# Fitting a nanobody to a charged protein surface

A surface that mixes opposite charges with nonpolar groups poses a chemical problem: a binder must cover the greasy parts while offering partners to the polar groups it shields from water. The site on UPF0758 protein CT0611 from Chlorobaculum tepidum is such a surface, with arginines and aspartates lying among aromatic and aliphatic side chains.

Target sequence: MNLKVKGARDVFEYMKGRIPDETKEHLFVLFLSTKNQILRHETITIGTLTASLIHPREIFKAAIRESAHSIILVHNHPSGDVQPSNADKQVTSILKKAGDLLQIELLDHVIVGNNDWFSFRDHALL

Starting nanobody: QLQLVESGGGLVQAGGSLRLSCTASGSIYAMGWFRQGPGKEREFVASTEGDMGSTWYVDSVEGRFTISRDNAKNTLYLQMNSLKSEDTAVYYCAARDFGYDYGYDHWGKGTRVTVSS

Backbone model:
Amino acid sequence: MNLKVKGARDVFEYMKGRIPDETKEHLFVLFLSTKNQILRHETITIGTLTASLIHPREIFKAAIRESAHSIILVHNHPSGDVQPSNADKQVTSILKKAGDLLQIELLDHVIVGNNDWFSFRDHALL
Amino acid sequence: QLQLVESGGGLVQAGGSLRLSCTASGSIYAMGWFRQGPGKEREFVASTEGDMGSTWYVDSVEGRFTISRDNAKNTLYLQMNSLKSEDTAVYYCAARDFGYDYGYDHWGKGTRVTVSS
């Protein structure tokens, strides 16, 4: 029922078939249990990602309501290029800081493409 | 116990090239290069991960440095072109195991790179 994630490969596999329109940029949050099981995911934005569209209060309000121990960010680039943009890095930094204060850790930010992904955690950006 | 051994450091004139190597005693998931310049904190340089082989570079080296790995030899490389005096540092190889329970916990002793003008 609830998928346990060990690393970014599992996040990529979870997102297969869960992006409604791959021609548009989607940002999701995954809410995780203490055992790294995906409790559920939630769409944060659809369209070009900017830091001004991200509201940590709303994300962490949802995380607290879900009793999440930690969160993972996921988004796609319609181009298929999984390299992070400056906006991706800014969003990650904001949510990392908020999560550290609230003790609801941002474990990773995974950018998914057609057959590959990029993990902020694996590349020491987290 | 996993060991990482760097080699290939040395003295080079600005504009020159060097190739660093890092041999691991076993198979690893993600690997990267970090560096520490004189009077500075250690900073990330480049990384590659084990599944898809994606790479990432700090802005100051992008386009000049190329990271690669040979999984059959458990060896990570850093090709450094168009070197600048600002690249002078001790370069460390580091690695992390697969999974969110792990960080970059494996470190080499470093290899010194000096770029003279």
């Amino acid at each position: 029922m609830n998928l346990k994630v060990k690393g970014a490969r599992d996040v990529f596999e979870y997102m297969k078939g869960r992006i409604p329109d791959e021609t548009k940029e989607h940002l999701f949050v995954l809410f995780l249990s203490t055992k790294n099981q995906i409790l559920r995911h939630e769409t944060i934005t659809i369209g070009t990602l900017t830091a001004s569209l991200i509201h940590p209060r709303e994300i962490f309000k949802a995380a607290i309501r879900e009793s999440a121990h930690s969160i993972i960010l996921v988004h796609n680039h319609p181009s298929g290029d999984v390299q992070p943009s400056n906006a991706d890095k800014q969003v990650t930094s904001i949510l990392k800081k908020a999560g550290d204060l609230l003790q609801i850790e941002l474990l990773d930010h995974v950018i998914v493409g057609n057959n590959d992904w990029f993990s902020f955690r694996d590349h020491a950006l987290l | 116990q996993l060991q990482l051994v760097e080699s290939g450091g040395g003295l080079v004139q600005a504009g020159g090239s060097l190739r660093l190597s890092c041999t691991a005693s076993g198979s690893i998931y993600a690997m990267g290069w970090f560096r520490q310049g004189p009077g500075k904190e250690r900073e990330f340089v480049a990384s590659t991960e084990g599944d898809m082989g994606s790479t990432w570079y700090v802005d100051s080296v992008e386009g000049r440095f190329t990271i690669s790995r040979d999984n059959a030899k458990n060896t990570l490389y850093l090709q450094m072109n168009s070197l600048k005096s600002e690249d002078t540092a001790v370069y460390y190889c580091a690695a992390r195991d697969f999974g969110y329970d792990y960080g970059y916990d494996h470190w080499g002793k470093g290899t010194r790179v000096t770029v003279s003008s």

Nothing was tested at the bench; all structures and effects on binding were model predictions. Residues are numbered sequentially along each chain, without an antibody numbering scheme, and every mutation was in the binder.

## 1. D51->W and W56->I

The first variant combined D51->W and W56->I, in and beside the second binding loop (CDR2), and scored far below the start. Binder D51 had formed a salt bridge with target R9, while binder W56 had covered target Q83, P84, F118, H123 and L125. The model could not place the variant reliably. Losing the charge or the broad ring may have been responsible, but their effects were not separated.

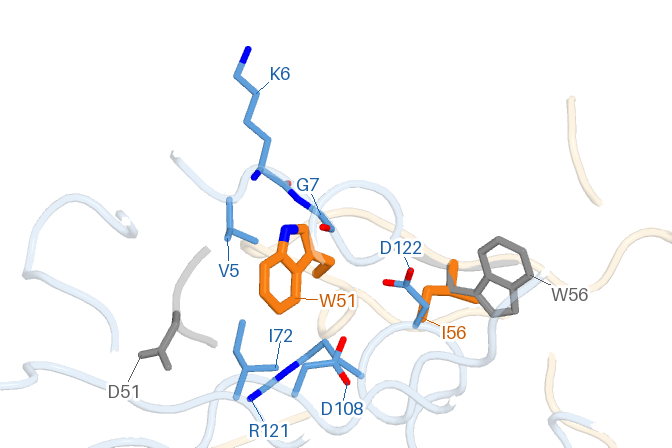
D51->W and W56->I, with the old binder overlaid on the new pose, showing old side chains in gray, new ones in orange and target residues, including K6, D108 and R121, in blue. Dashes in these pictures mark polar contacts in a single prediction; the text follows the consensus of the predictions, so the two can differ.

## 2. R96->N and Y102->D

With R96->N and Y102->D in the third binding loop (CDR3), predicted binding was much weaker than at the start. Binder R96 had made a salt bridge to target D122, whereas the neutral asparagine offered only a hydrogen bond. Position 102 kept its hydrogen bond to target R121, which used the binder's backbone. Elsewhere, binder Y29 moved from target D122 to R9 and W117, and binder D51 lost both of those partners. The missing charge pairs plausibly contributed to the decline.

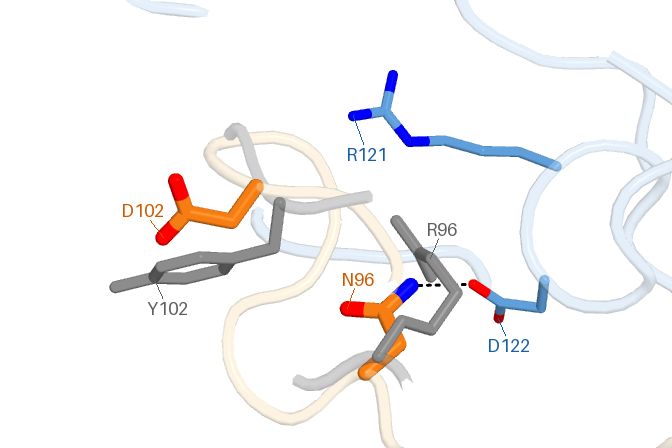
R96->N and Y102->D beside target R121 and D122.

## 3. D51->Y and R96->M

Pairing D51->Y with R96->M made the nanobody far less likely to bind, by the model. Both replacements were uncharged, so neither could reproduce the salt bridges to target R9 and D122. No dependable pose emerged to confirm that explanation, and the start remained the best design so far.

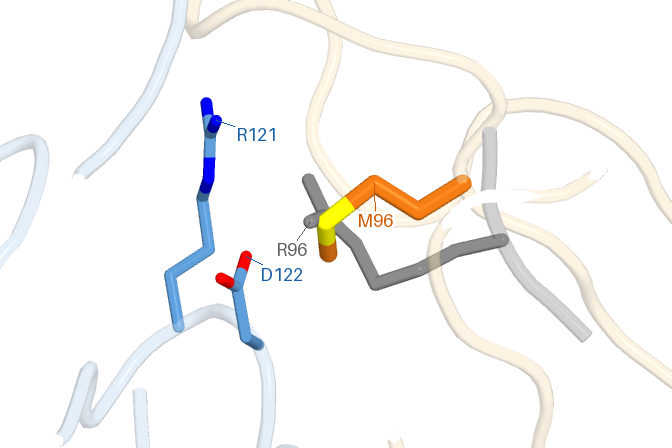
R96->M beside target R121 and D122.

## 4. R96->K and G103->D

The variant carrying R96->K and G103->D scored above the start. Lysine preserved the salt bridge to target D122 and rested against that residue, without the arginine's close approach to the positive target R121. Reduced repulsion was a reasonable explanation, although the lysine was never tried alone. Position 103 had no steady contact before or after in this comparison.

The gain came even though binder Y29 let go of target D122 and binder D51 lost its bridge to target R9. Both mutations were carried forward.

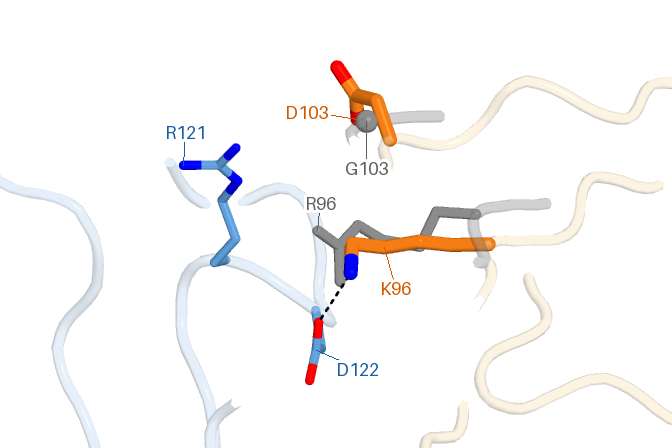
R96->K and G103->D with target R121 and D122.

## 5. S47->N

S47->N, just before CDR2, left predicted binding much weaker than in variant 4. The serine had lain against target H123 and hydrogen-bonded to it. Asparagine can also form hydrogen bonds, but its larger amide may not have fitted; the new pose was too uncertain to tell.

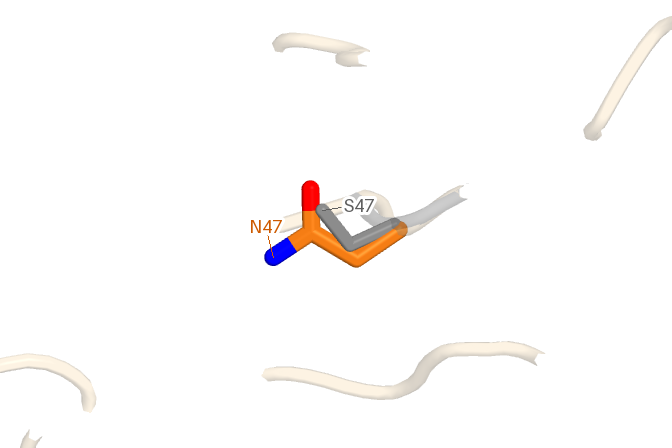
S47->N, with the old binder overlaid on the new pose and no target residue near enough to draw.

## 6. S54->Q

The CDR2 mutation S54->Q scored far below variant 4. In that design, the serine had hydrogen-bonded to the backbone of target W117. Glutamine holds its polar group farther from the main chain, which probably suited such a close approach poorly. The model found no convincing arrangement for the complex.

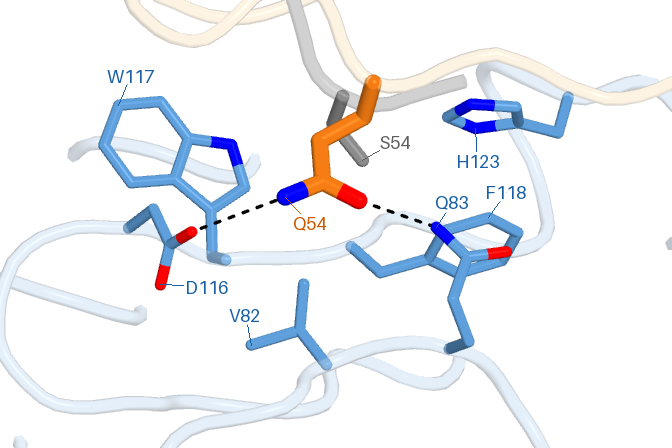
S54->Q among target residues including Q83, W117, F118 and H123.

## 7. G99->Y

By the model, G99->Y in CDR3 made binding far less likely than for variant 4. The glycine had only grazed target K6 and G7, and the tyrosine variant could not be positioned with confidence. Glycine takes little room and permits unusual backbone angles, either of which might have mattered in this loop.

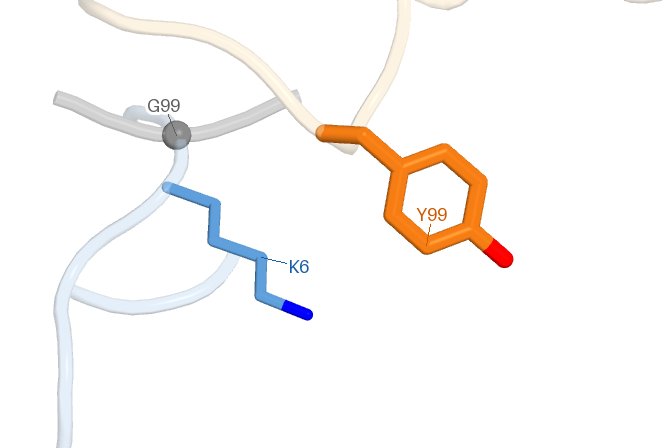
G99->Y near target K6, with the old binder overlaid on the new pose.

## 8. W56->Y and F98->Y

Together, W56->Y and F98->Y gave stronger predicted binding than variant 4. Binder Y56 retained the packing against target P84, F118, H123 and L125, and added contact and a hydrogen bond with target K89. Binder Y98 still lay across target K6, G7 and R9, but now hydrogen-bonded to the backbone of G7, R9 and D10 and to the D10 side chain. Binder Y100 lost contact with target V5.

Each tyrosine thus kept an aromatic face while adding a hydroxyl for nearby polar groups. Either or both could have produced the gain, and the pair became part of the best design so far.

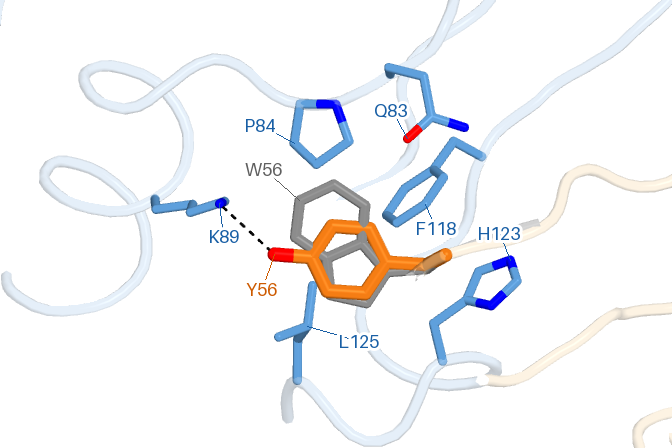
W56->Y with target Q83, P84, K89, F118, H123 and L125.

## 9. G99->L

Adding G99->L to variant 8 produced a far inferior design by the score. Glycine's light touch on target K6 and G7 gave way to an unreliable pose. Since an aliphatic side chain had now fared badly as well as an aromatic one, bulk or backbone restriction seemed a likelier cause than ring chemistry.

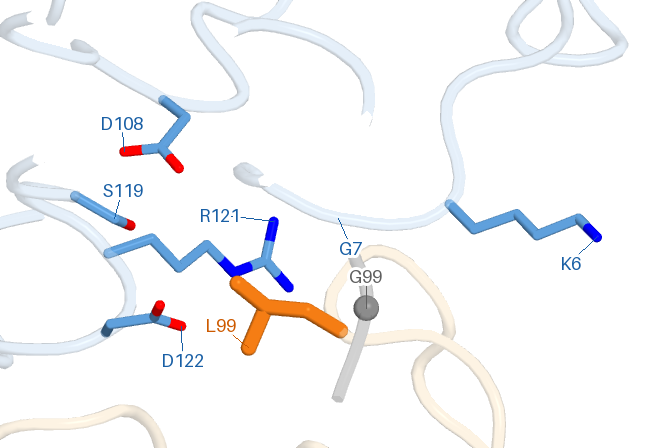
G99->L with target residues including K6, G7, D108 and R121.

## 10. A30->D

Predicted binding was much weaker than in variant 8 after A30->D in the first binding loop. The alanine had just brushed target D122. An aspartate there could have brought two negative charges together, although the model gave no trustworthy structure in which to check this.

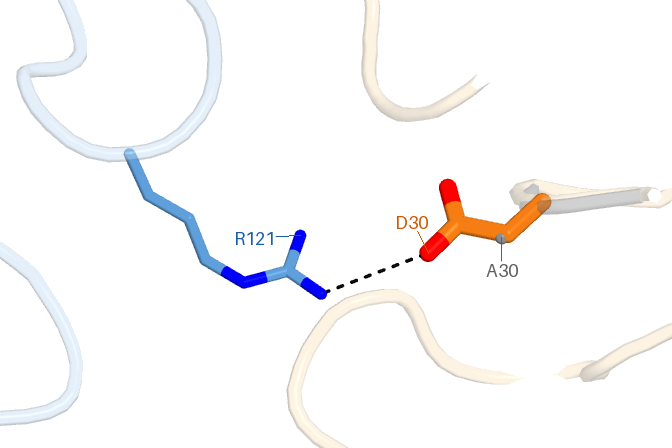
A30->D near target R121, with the old binder overlaid on the new pose.

## 11. E49->T

E49->T, in CDR2, was superior to variant 8 by the score. The glutamate had pressed against target D122 and H123, placing its negative charge close to that of D122. The shorter, neutral threonine scarcely reached either residue, and binder Y29 regained its hydrogen bond to D122. Relief of repulsion apparently outweighed the lost packing. This variant became the best design so far.

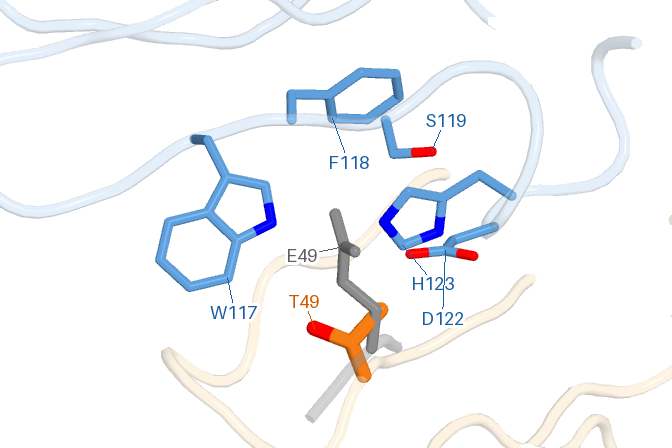
E49->T with target W117, F118, S119, D122 and H123.

## 12. S47->L

With S47->L, the nanobody scored far below variant 11. Leucine made contact with target H123 and A124 but could not supply serine's hydrogen bond to H123. Its neighbors also shifted: binder F44 lost target A124, binder M52 lost target W117, and binder S54 rearranged its hydrogen bonds. Taken with the asparagine result, this suggested that position 47 suited a small hydroxyl-bearing residue.

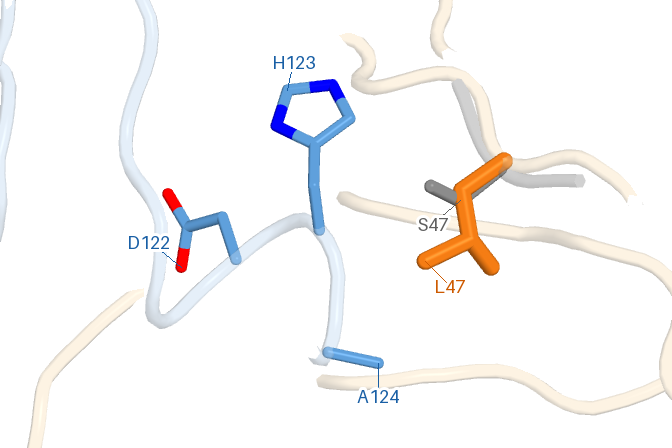
S47->L beside target D122, H123 and A124.

## 13. G99->Y

G99->Y, this time applied to variant 11, weakened predicted binding, though by less than it had in variant 7. The tyrosine settled against target K6, which glycine had only skimmed. Binder T49, M52 and S54 gained packing, but binder D51 lost its contact with target W117 and its salt bridge to target R9, which had re-formed by this stage. M52 also left target D116. Accommodating the ring seemed to disturb the interface well beyond its own loop.

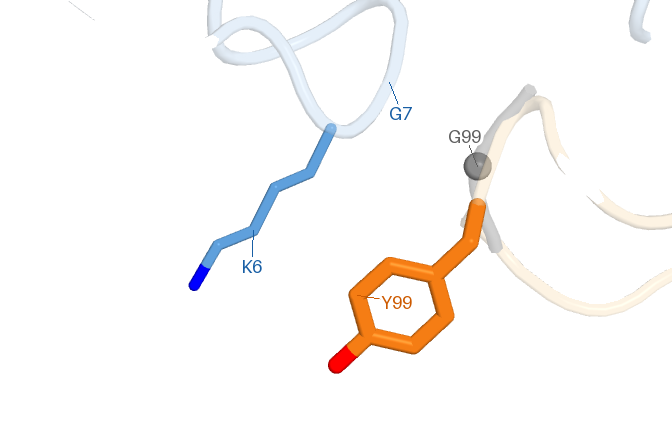
G99->Y beside target K6 and G7.

## 14. T49->Q and Y56->W

The combination of T49->Q and Y56->W was less likely to bind than variant 11, by the model. Glutamine restored packing against target D122 and H123 and hydrogen-bonded to the backbone of target W117 and S119. Tryptophan covered the same residues as tyrosine but lacked its hydrogen bond to target K89. Binder D51 again lost target R9 and W117, and binder K96 no longer packed against D122. These losses may have outweighed the new bonds, but neither mutation could be blamed alone.

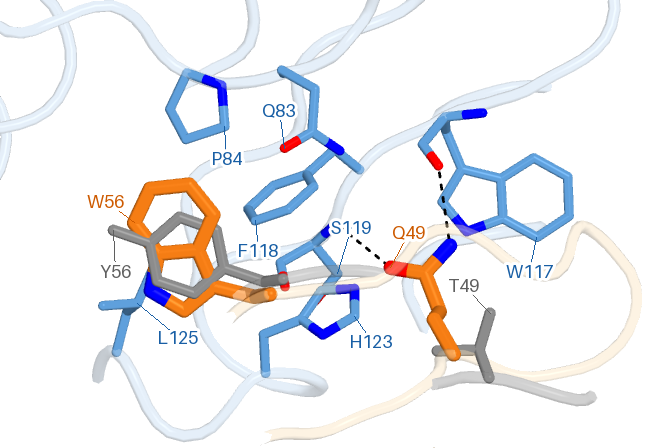
T49->Q and Y56->W with target residues including P84, W117, S119 and H123.

## What the target wants from a binder

Variant 11 was the best overall and scored far above the start. It carried E49->T, W56->Y, R96->K, F98->Y and G103->D. In its confidently predicted interface, binder D103 formed a salt bridge with target R121, a contact not seen when that mutation first entered.

Final nanobody: QLQLVESGGGLVQAGGSLRLSCTASGSIYAMGWFRQGPGKEREFVASTTGDMGSTYYVDSVEGRFTISRDNAKNTLYLQMNSLKSEDTAVYYCAAKDYGYDYDYDHWGKGTRVTVSS

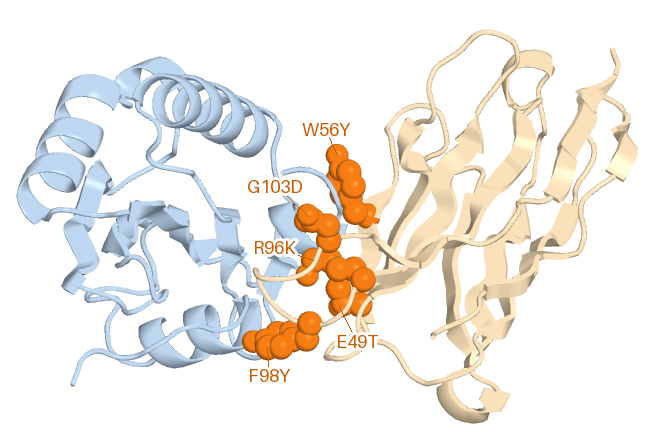
The whole final complex, with the target in pale blue, the binder in pale orange and side chains that differ from the start as orange spheres.

The predictions favored aromatic side chains that both packed and formed hydrogen bonds. Binder Y56 covered the patch around target F118 while reaching K89, and binder Y98 engaged the target segment from K6 to D10. Binder Y100, which was never varied, lay between target K6, I72 and R121 and bonded to D108.

Around the adjacent target charges R121 and D122, the favored binder had lysine at 96, aspartate at 103 and a small neutral residue at 49. It also kept D51 opposite target R9, although variant 4 improved without that bridge. Small residues were preferred at three other binder positions: serine at 47 and 54, near target H123, and glycine at 99.

The predictions argued against enlarging those three residues or placing acidic groups at binder positions 30 and 49, near target D122. On the evidence of paired mutations, they also discouraged removing the positive charge at 96 or the ring at 56.